Our target is a bacterial antibiotic biosynthesis monooxygenase, with this sequence: MHSSQTGTQPVTVVITCTIQPDKLELARRELRAVIRQVMALEPACLGIRVHEDARAPNRWLIVEQWASEAAFTGPHMQQPHMQAFMQTAQTFLDGQADFGFWHETLAT

Our starting binder is an 85-residue minibinder: GRLERLVAAFARSLERVESSPEPSLEDVLELARDMRAAAKEYAALGISDEEFQEQLALNERLSSEYFRRHPEDLPLALEYYEANQ

Backbone model:
């Protein structure tokens, strides 16, 4: 039986954050490393696209596709590689990252 | 159709790993591939399934347990993922 309910359907996670300008190379390395671990170890992550703002490369937009919001908010946040990354991210973020959950309604 | 085939492949891969006291790296990686293929098809169709989500959570636990015991296999998992994109 298939159903469409908000908490169990595929979701787009949109993350925005600002990187301390003198830490940009560290942040890029750390992000690449954790993304490799996510893709290899967490099949619920269907894809990640990372964007740097065209005018301010220390402003990031990360768009992730996940099998469900529950997979992101539960097991993903408990992974040792994510916890290690988030601890390191405290040293290179300027402020807090913002997260939003979105449903894709049209793709061409 | 396609979704049913992908879900069946995932179920077979999951059973292979779940029934083994010592699954191989290959078994764990094939399970991840099969789960991802089914999840992508659910996403493309815009539908969800609670049983599939429970199986996804089980896969996550089995995969985490494998790499906890075999952290040395992480580079191979990365190679596998990159080769199969």

The site centers on target residues R36 to L46, which run from a helix through a loop into a strand. That stretch offers nonpolar surface at M39, A40, L41, P43 and A44, with charges at R36 and E42. The target's N-terminal segment contributes too, as do its A67, S68, P75 and Q79. Every structure and binding effect here is computed rather than measured. At each step we compare a variant with the incumbent, the best design so far.

We begin with E60M/L78K, and with these replacements affinity is predicted to fall sharply. In the starting binder, E60 on helix 3 lies against target E42 and P75, putting two negative charges close together, while L78 on helix 4 rests on target R36 and A40. The variant cannot be placed reliably on the target. Lysine might be repelled by the target's arginine, but we cannot separate its effect from that of the methionine.

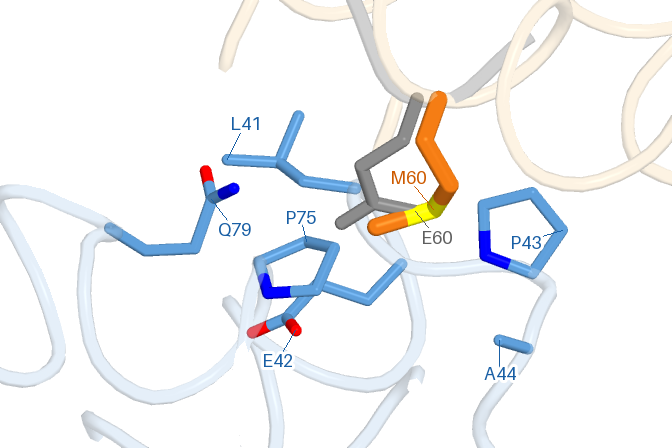
Here is E60M near target E42 and P75, with the old side chain gray, the new one orange and target residues blue. Here and below, any dashes link polar atoms that lie close in one sampled model; the discussion ignores those that don't recur across predictions.

A quick look at E60K alone: it seems to hurt predicted binding badly. On paper, trading glutamate for lysine beside target E42 turns repulsion into attraction. Yet no dependable bound arrangement emerges, so we have no sign of a salt bridge. Perhaps a long side chain fits poorly here, even with the complementary charge.

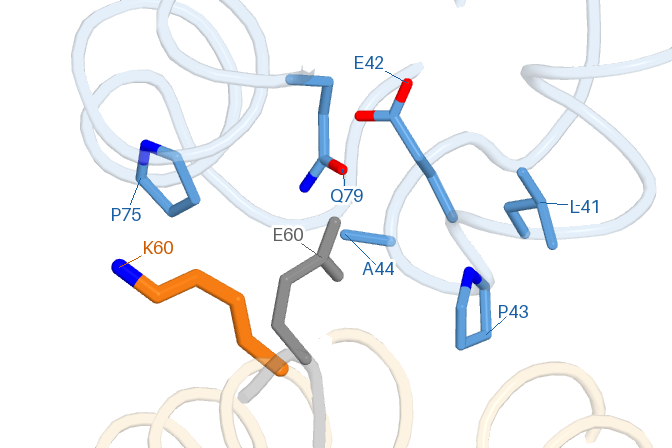
E60K is overlaid on the earlier design's pose, beside target E42, P75 and Q79.

Carrying Y81L, the binder is expected to hold the target far more weakly than the incumbent does. Binder Y81, on helix 4, leans against target M39. Leucine is still hydrophobic, but it lacks the reach and flat face of the ring. We cannot say where it settles, though this single replacement suggests that hydrophobicity alone is not enough here.

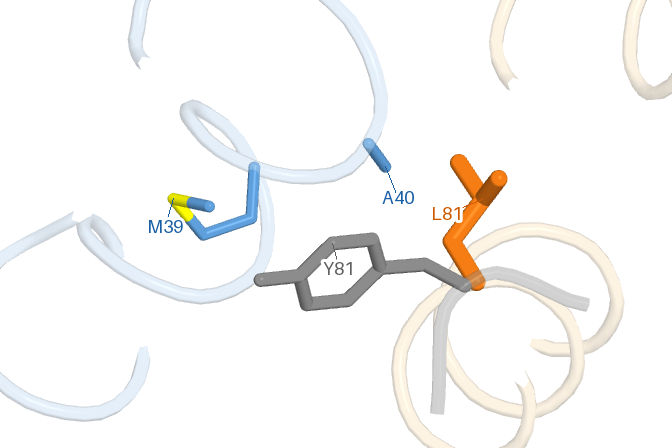
Y81L appears with target M39 and A40.

With R36Y/A43Y, both on helix 2, computed affinity drops steeply. The binder's own R36 hydrogen bonds to the backbone of target M39, E42 and C45 and lies across P43, while binder A43 meets target P10. Tyrosine cannot reproduce arginine's spread of hydrogen bond donors, and a ring in place of alanine may crowd the proline. Either explanation is plausible, since the variant's placement is uncertain.

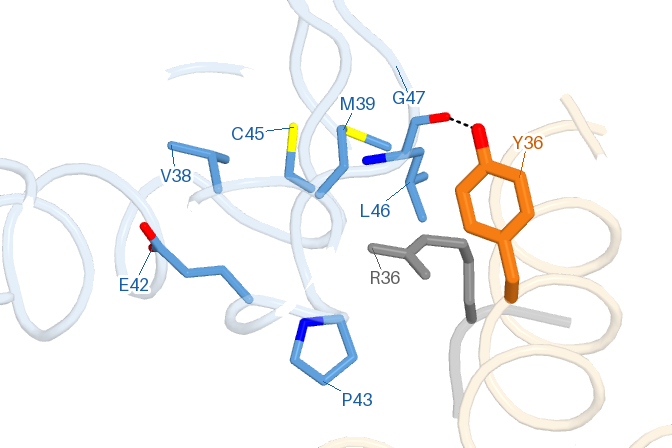
Binder R36Y is shown among target M39, E42, P43 and C45.

Now Y42F/E60N: this pair looks about neutral for predicted binding. Binder position 42 only grazes target P10, with or without its hydroxyl. Asparagine at 60 removes the negative charge near target E42, but it merely brushes target P43, A44, A71 and P75. Relieved repulsion may be offset by looser packing, and we keep the starting design.

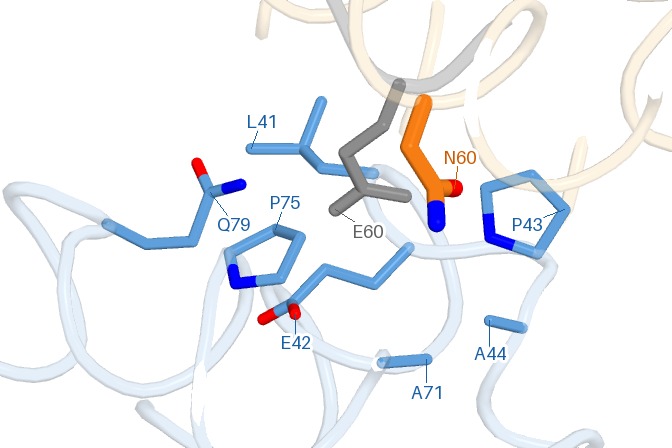
E60N is drawn with target E42, P43, A44, A71 and P75.

Carrying E60I/E82N, the binder forms a modelled interaction that roughly matches the incumbent's. Isoleucine keeps the contact with target P75 and brings no charge toward target E42. Over on helix 4, however, binder E82 gives up its salt bridge to target R36, which asparagine hardly reaches. A gain and a loss may be cancelling, or both may be small. Neither replacement goes forward.

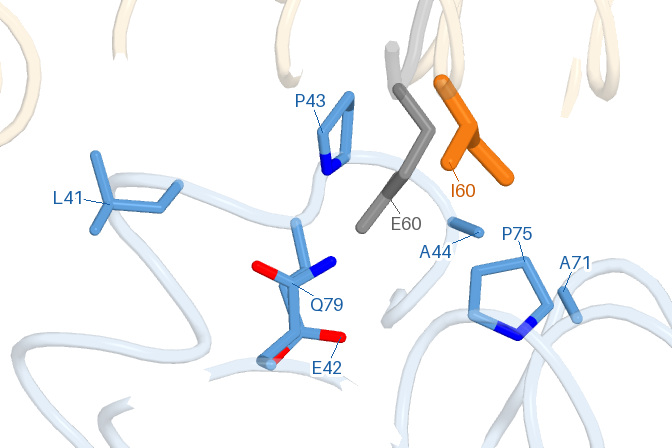
Target E42, P75 and their neighbors surround E60I.

If we make Y42T/I47S, affinity is expected to decrease. Binder Y42 on helix 2 and I47 in the following loop have only glancing contact with target P10, and the variant gives no trustworthy complex, so the contacts explain little. Replacing two large side chains with small polar ones might loosen the binder's own structure.

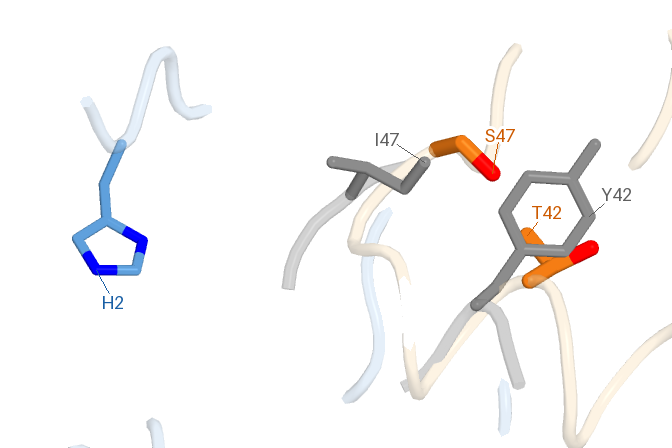
Y42T and I47S are shown with target H2.

A quick pass on L3H/L78A: predicted binding seems about unchanged. Binder position 3, on helix 1, makes no consistent target contact as either residue. Alanine at 78 still meets target R36 but no longer covers A40. Apparently this position can tolerate a smaller nonpolar side chain, though the incumbent stays in place.

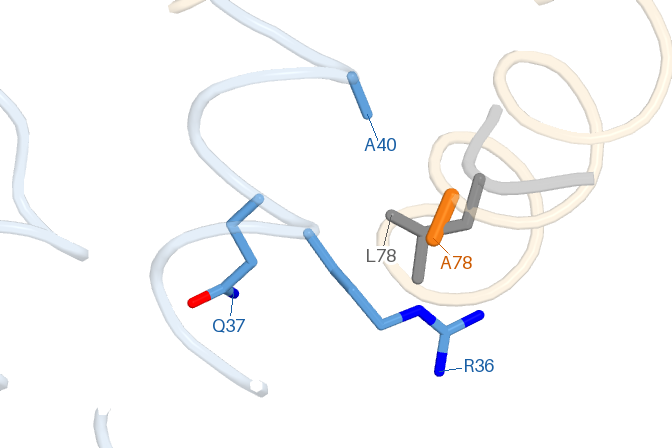
L78A faces target R36, Q37 and A40.

With I47F/L56F, the binder's computed grip is weaker than the incumbent's. Binder L56, on helix 3, sits against target A44, and binder I47 skims target P10. Phenylalanine needs more room than either original residue, so crowding is possible. Without a reliable structure for the variant, we cannot assign the loss to one ring.

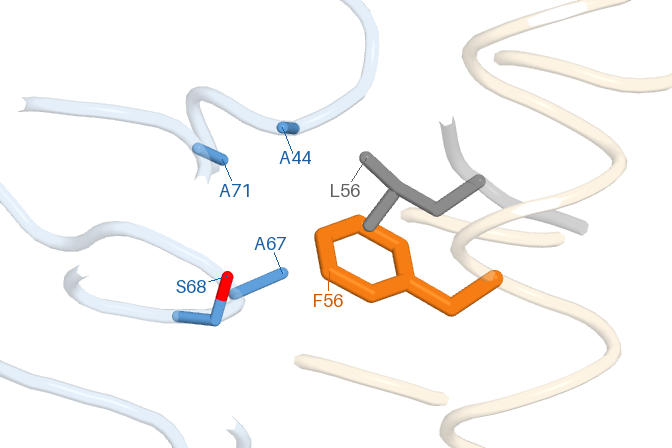
L56F is seen beside target A44, A67, S68 and A71.

In the case of E60A, affinity is predicted to increase greatly. Alanine retains the contact with target P75 and removes the like charge beside target E42. Elsewhere, binder L78 picks up a contact with target Q37. Charge relief is probably only part of the story, since lysine fares badly at 60 and the variants containing methionine, asparagine or isoleucine bring no gain, albeit with second replacements. The likely preference is for something small, uncharged and comfortable in a helix. The E60A variant becomes our incumbent.

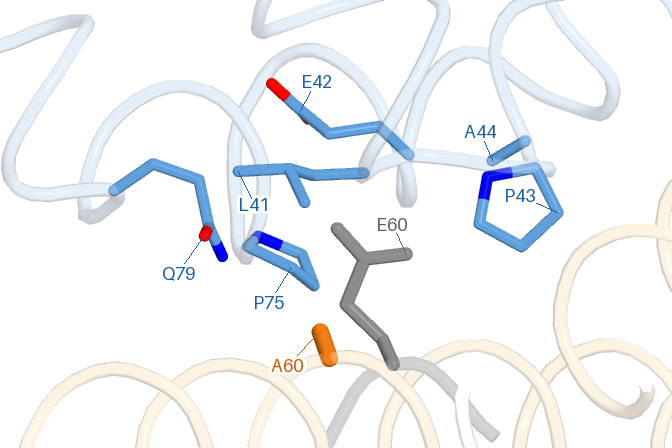
E60A is pictured with target E42, P75 and Q79.

On that background, consider K40W/L74T: it seems to hurt modelled binding severely. Binder K40, on helix 2, only brushes target L46 in this incumbent, and tryptophan makes fuller contact, as does binder A39. Binder S63 also gains a hydrogen bond to the backbone of target L41. But threonine at 74, on helix 4, scarcely reaches that same L41, which leucine covered, and binder L56 loses target A44. The lost hydrophobic packing may outweigh the additions, although neither replacement is tested alone.

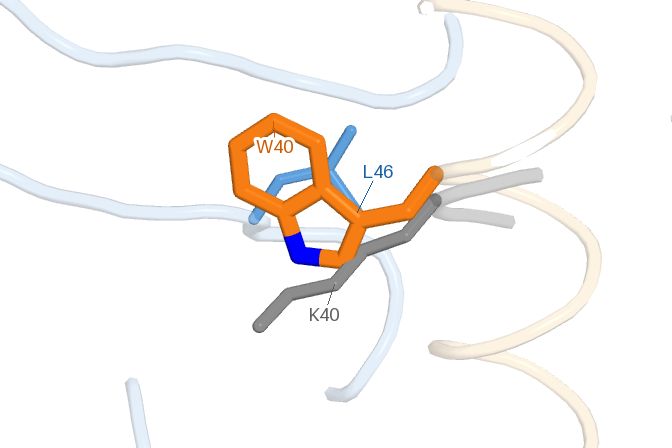
K40W is shown next to target L46.

Carrying K40D, the binder is predicted to interact far more weakly than the incumbent. The lysine's light touch on target L46 does not explain so large a change, and the aspartate variant has no well-defined placement. Aspartate reverses the charge and is a poor helix former, either of which could matter.

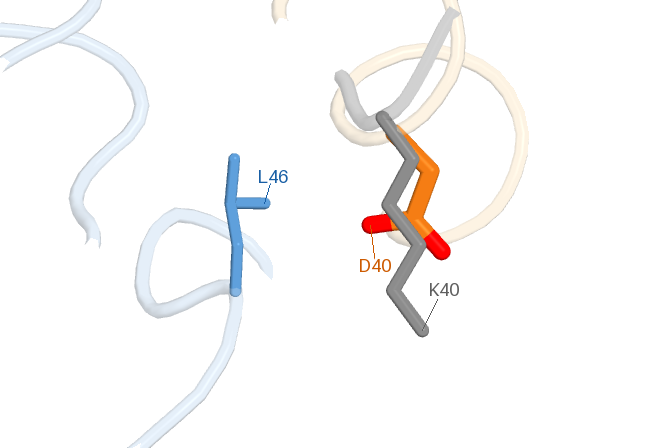
K40D is superimposed on the earlier design's pose, near target L46.

With R36Y/Q53L, expected affinity falls a long way. Again binder R36 loses the group that bonds to the target backbone. Binder Q53, on helix 3, contacts target T8 and hydrogen bonds to target S68, a bond that leucine's side chain cannot make. The new contacts are unresolved. Both variants containing R36Y fare very poorly, which points toward the arginine without isolating it.

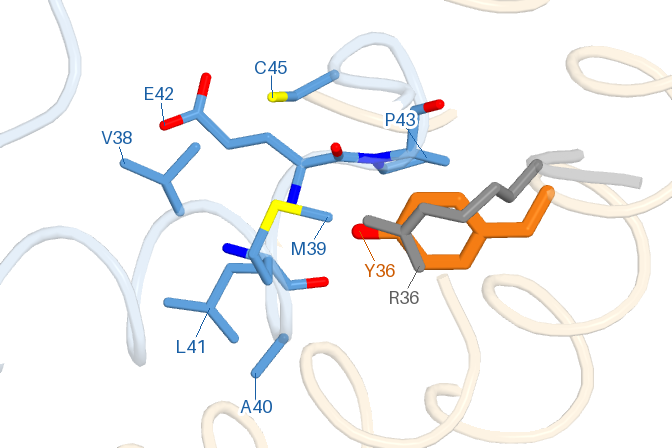
Binder R36Y is laid onto the earlier design's pose, with target M39, E42, P43 and C45.

Next, F67Y/L78I: this seems to help predicted binding. Tyrosine at 67, on helix 3, keeps an aromatic ring against target L41. At 78, leucine's contacts with target R36 and Q37 become isoleucine's with R36 and A40, perhaps a better fit for a branched hydrocarbon. Meanwhile binder A32 loses target P43, and binder R36 loses its bonds to the backbone of target E42 and C45, so the contacts do not fully account for the gain. Both replacements join E60A in the incumbent.

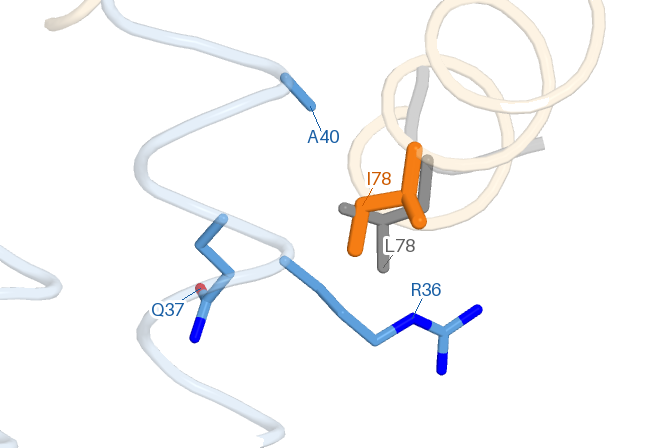
L78I appears opposite target R36, Q37 and A40.

Carrying M35A/L74I, the binder forms a stronger modelled interaction than the incumbent. Alanine at 35, on helix 2, still meets target P43, and isoleucine at 74 keeps the hydrophobic contact with target L41 that threonine largely lost. Binder Q53 gains a hydrogen bond to the backbone of target A67, while binder L56 parts from target A44. The pair may let the helices settle a little differently, and we carry both forward.

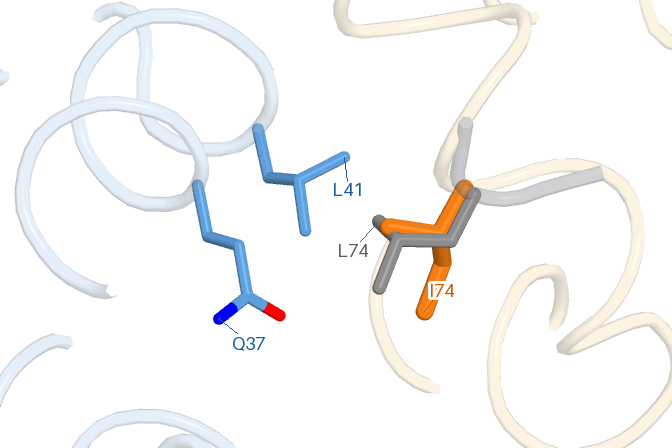
L74I is drawn with target Q37 and L41.

If we add D49F/I78K, affinity is predicted to decrease sharply. In the binder's loop, D49 grazes target H2, whereas phenylalanine lies against target M1. Lysine at 78 still contacts target R36 and A40, but puts a positive charge beside the arginine. Binder S48 also loses target T8 and Q9, and binder Q53 loses its bond to target A67. Repulsion would fit the earlier variant with lysine at 78, though a disturbed loop could contribute as well. The incumbent stands.

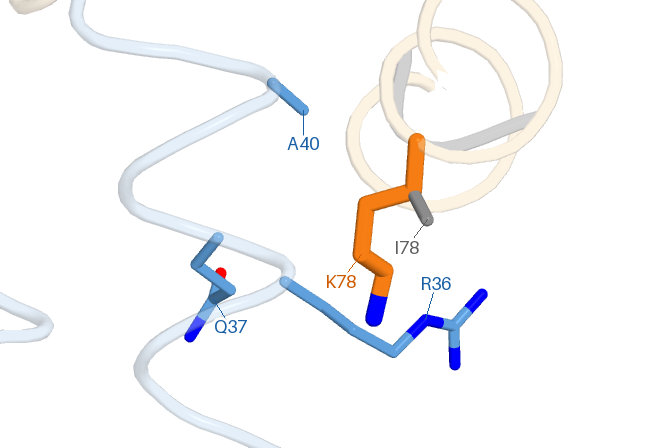
I78K is shown alongside target R36, Q37 and A40.

The top-ranked design therefore carries M35A/E60A/F67Y/L74I/L78I, and is predicted to bind far better than the start, with a confidently modelled interface. Its sequence is: GRLERLVAAFARSLERVESSPEPSLEDVLELARDARAAAKEYAALGISDEEFQEQLALNARLSSEYYRRHPEDIPLAIEYYEANQ

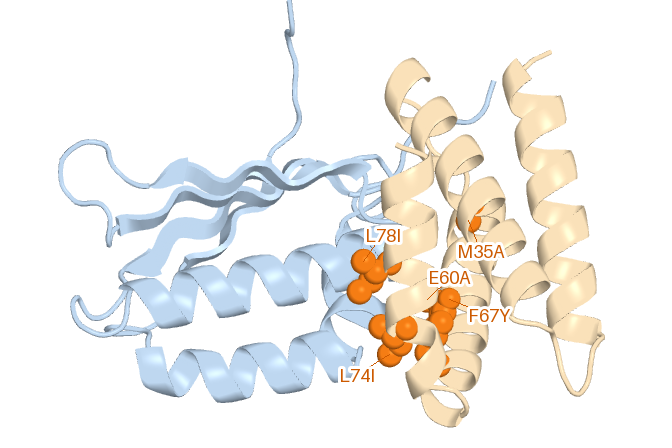
The whole final complex shows the target in pale blue and the binder in pale orange, with side chains that differ from the start as orange spheres.

So what does this target want from a binder? Most clearly, the predictions favor a small, uncharged residue at binder position 60, against target P75 and near E42. They favor nonpolar cover for the target helix: binder Y67 and I74 on L41, binder I78 on R36 and A40, and the ring of binder Y81 on M39 and A40. Alanines at binder positions 35 and 43 suffice against target P43 and P10. The favored design also keeps its polar links, from binder R36 to the backbone of target M39, from binder Q53 to target T8, A67 and S68, and from binder E82 to target R36, although a variant without that salt bridge holds level.

The predictions argue directly against lysine at binder position 60, aspartate at 40 and leucine at 81. With less certainty, because the replacements come in pairs, they discourage lysine at 78, threonine at 74, added bulk at 43 or 56, and giving up the hydrogen bonding side chains at 36 and 53.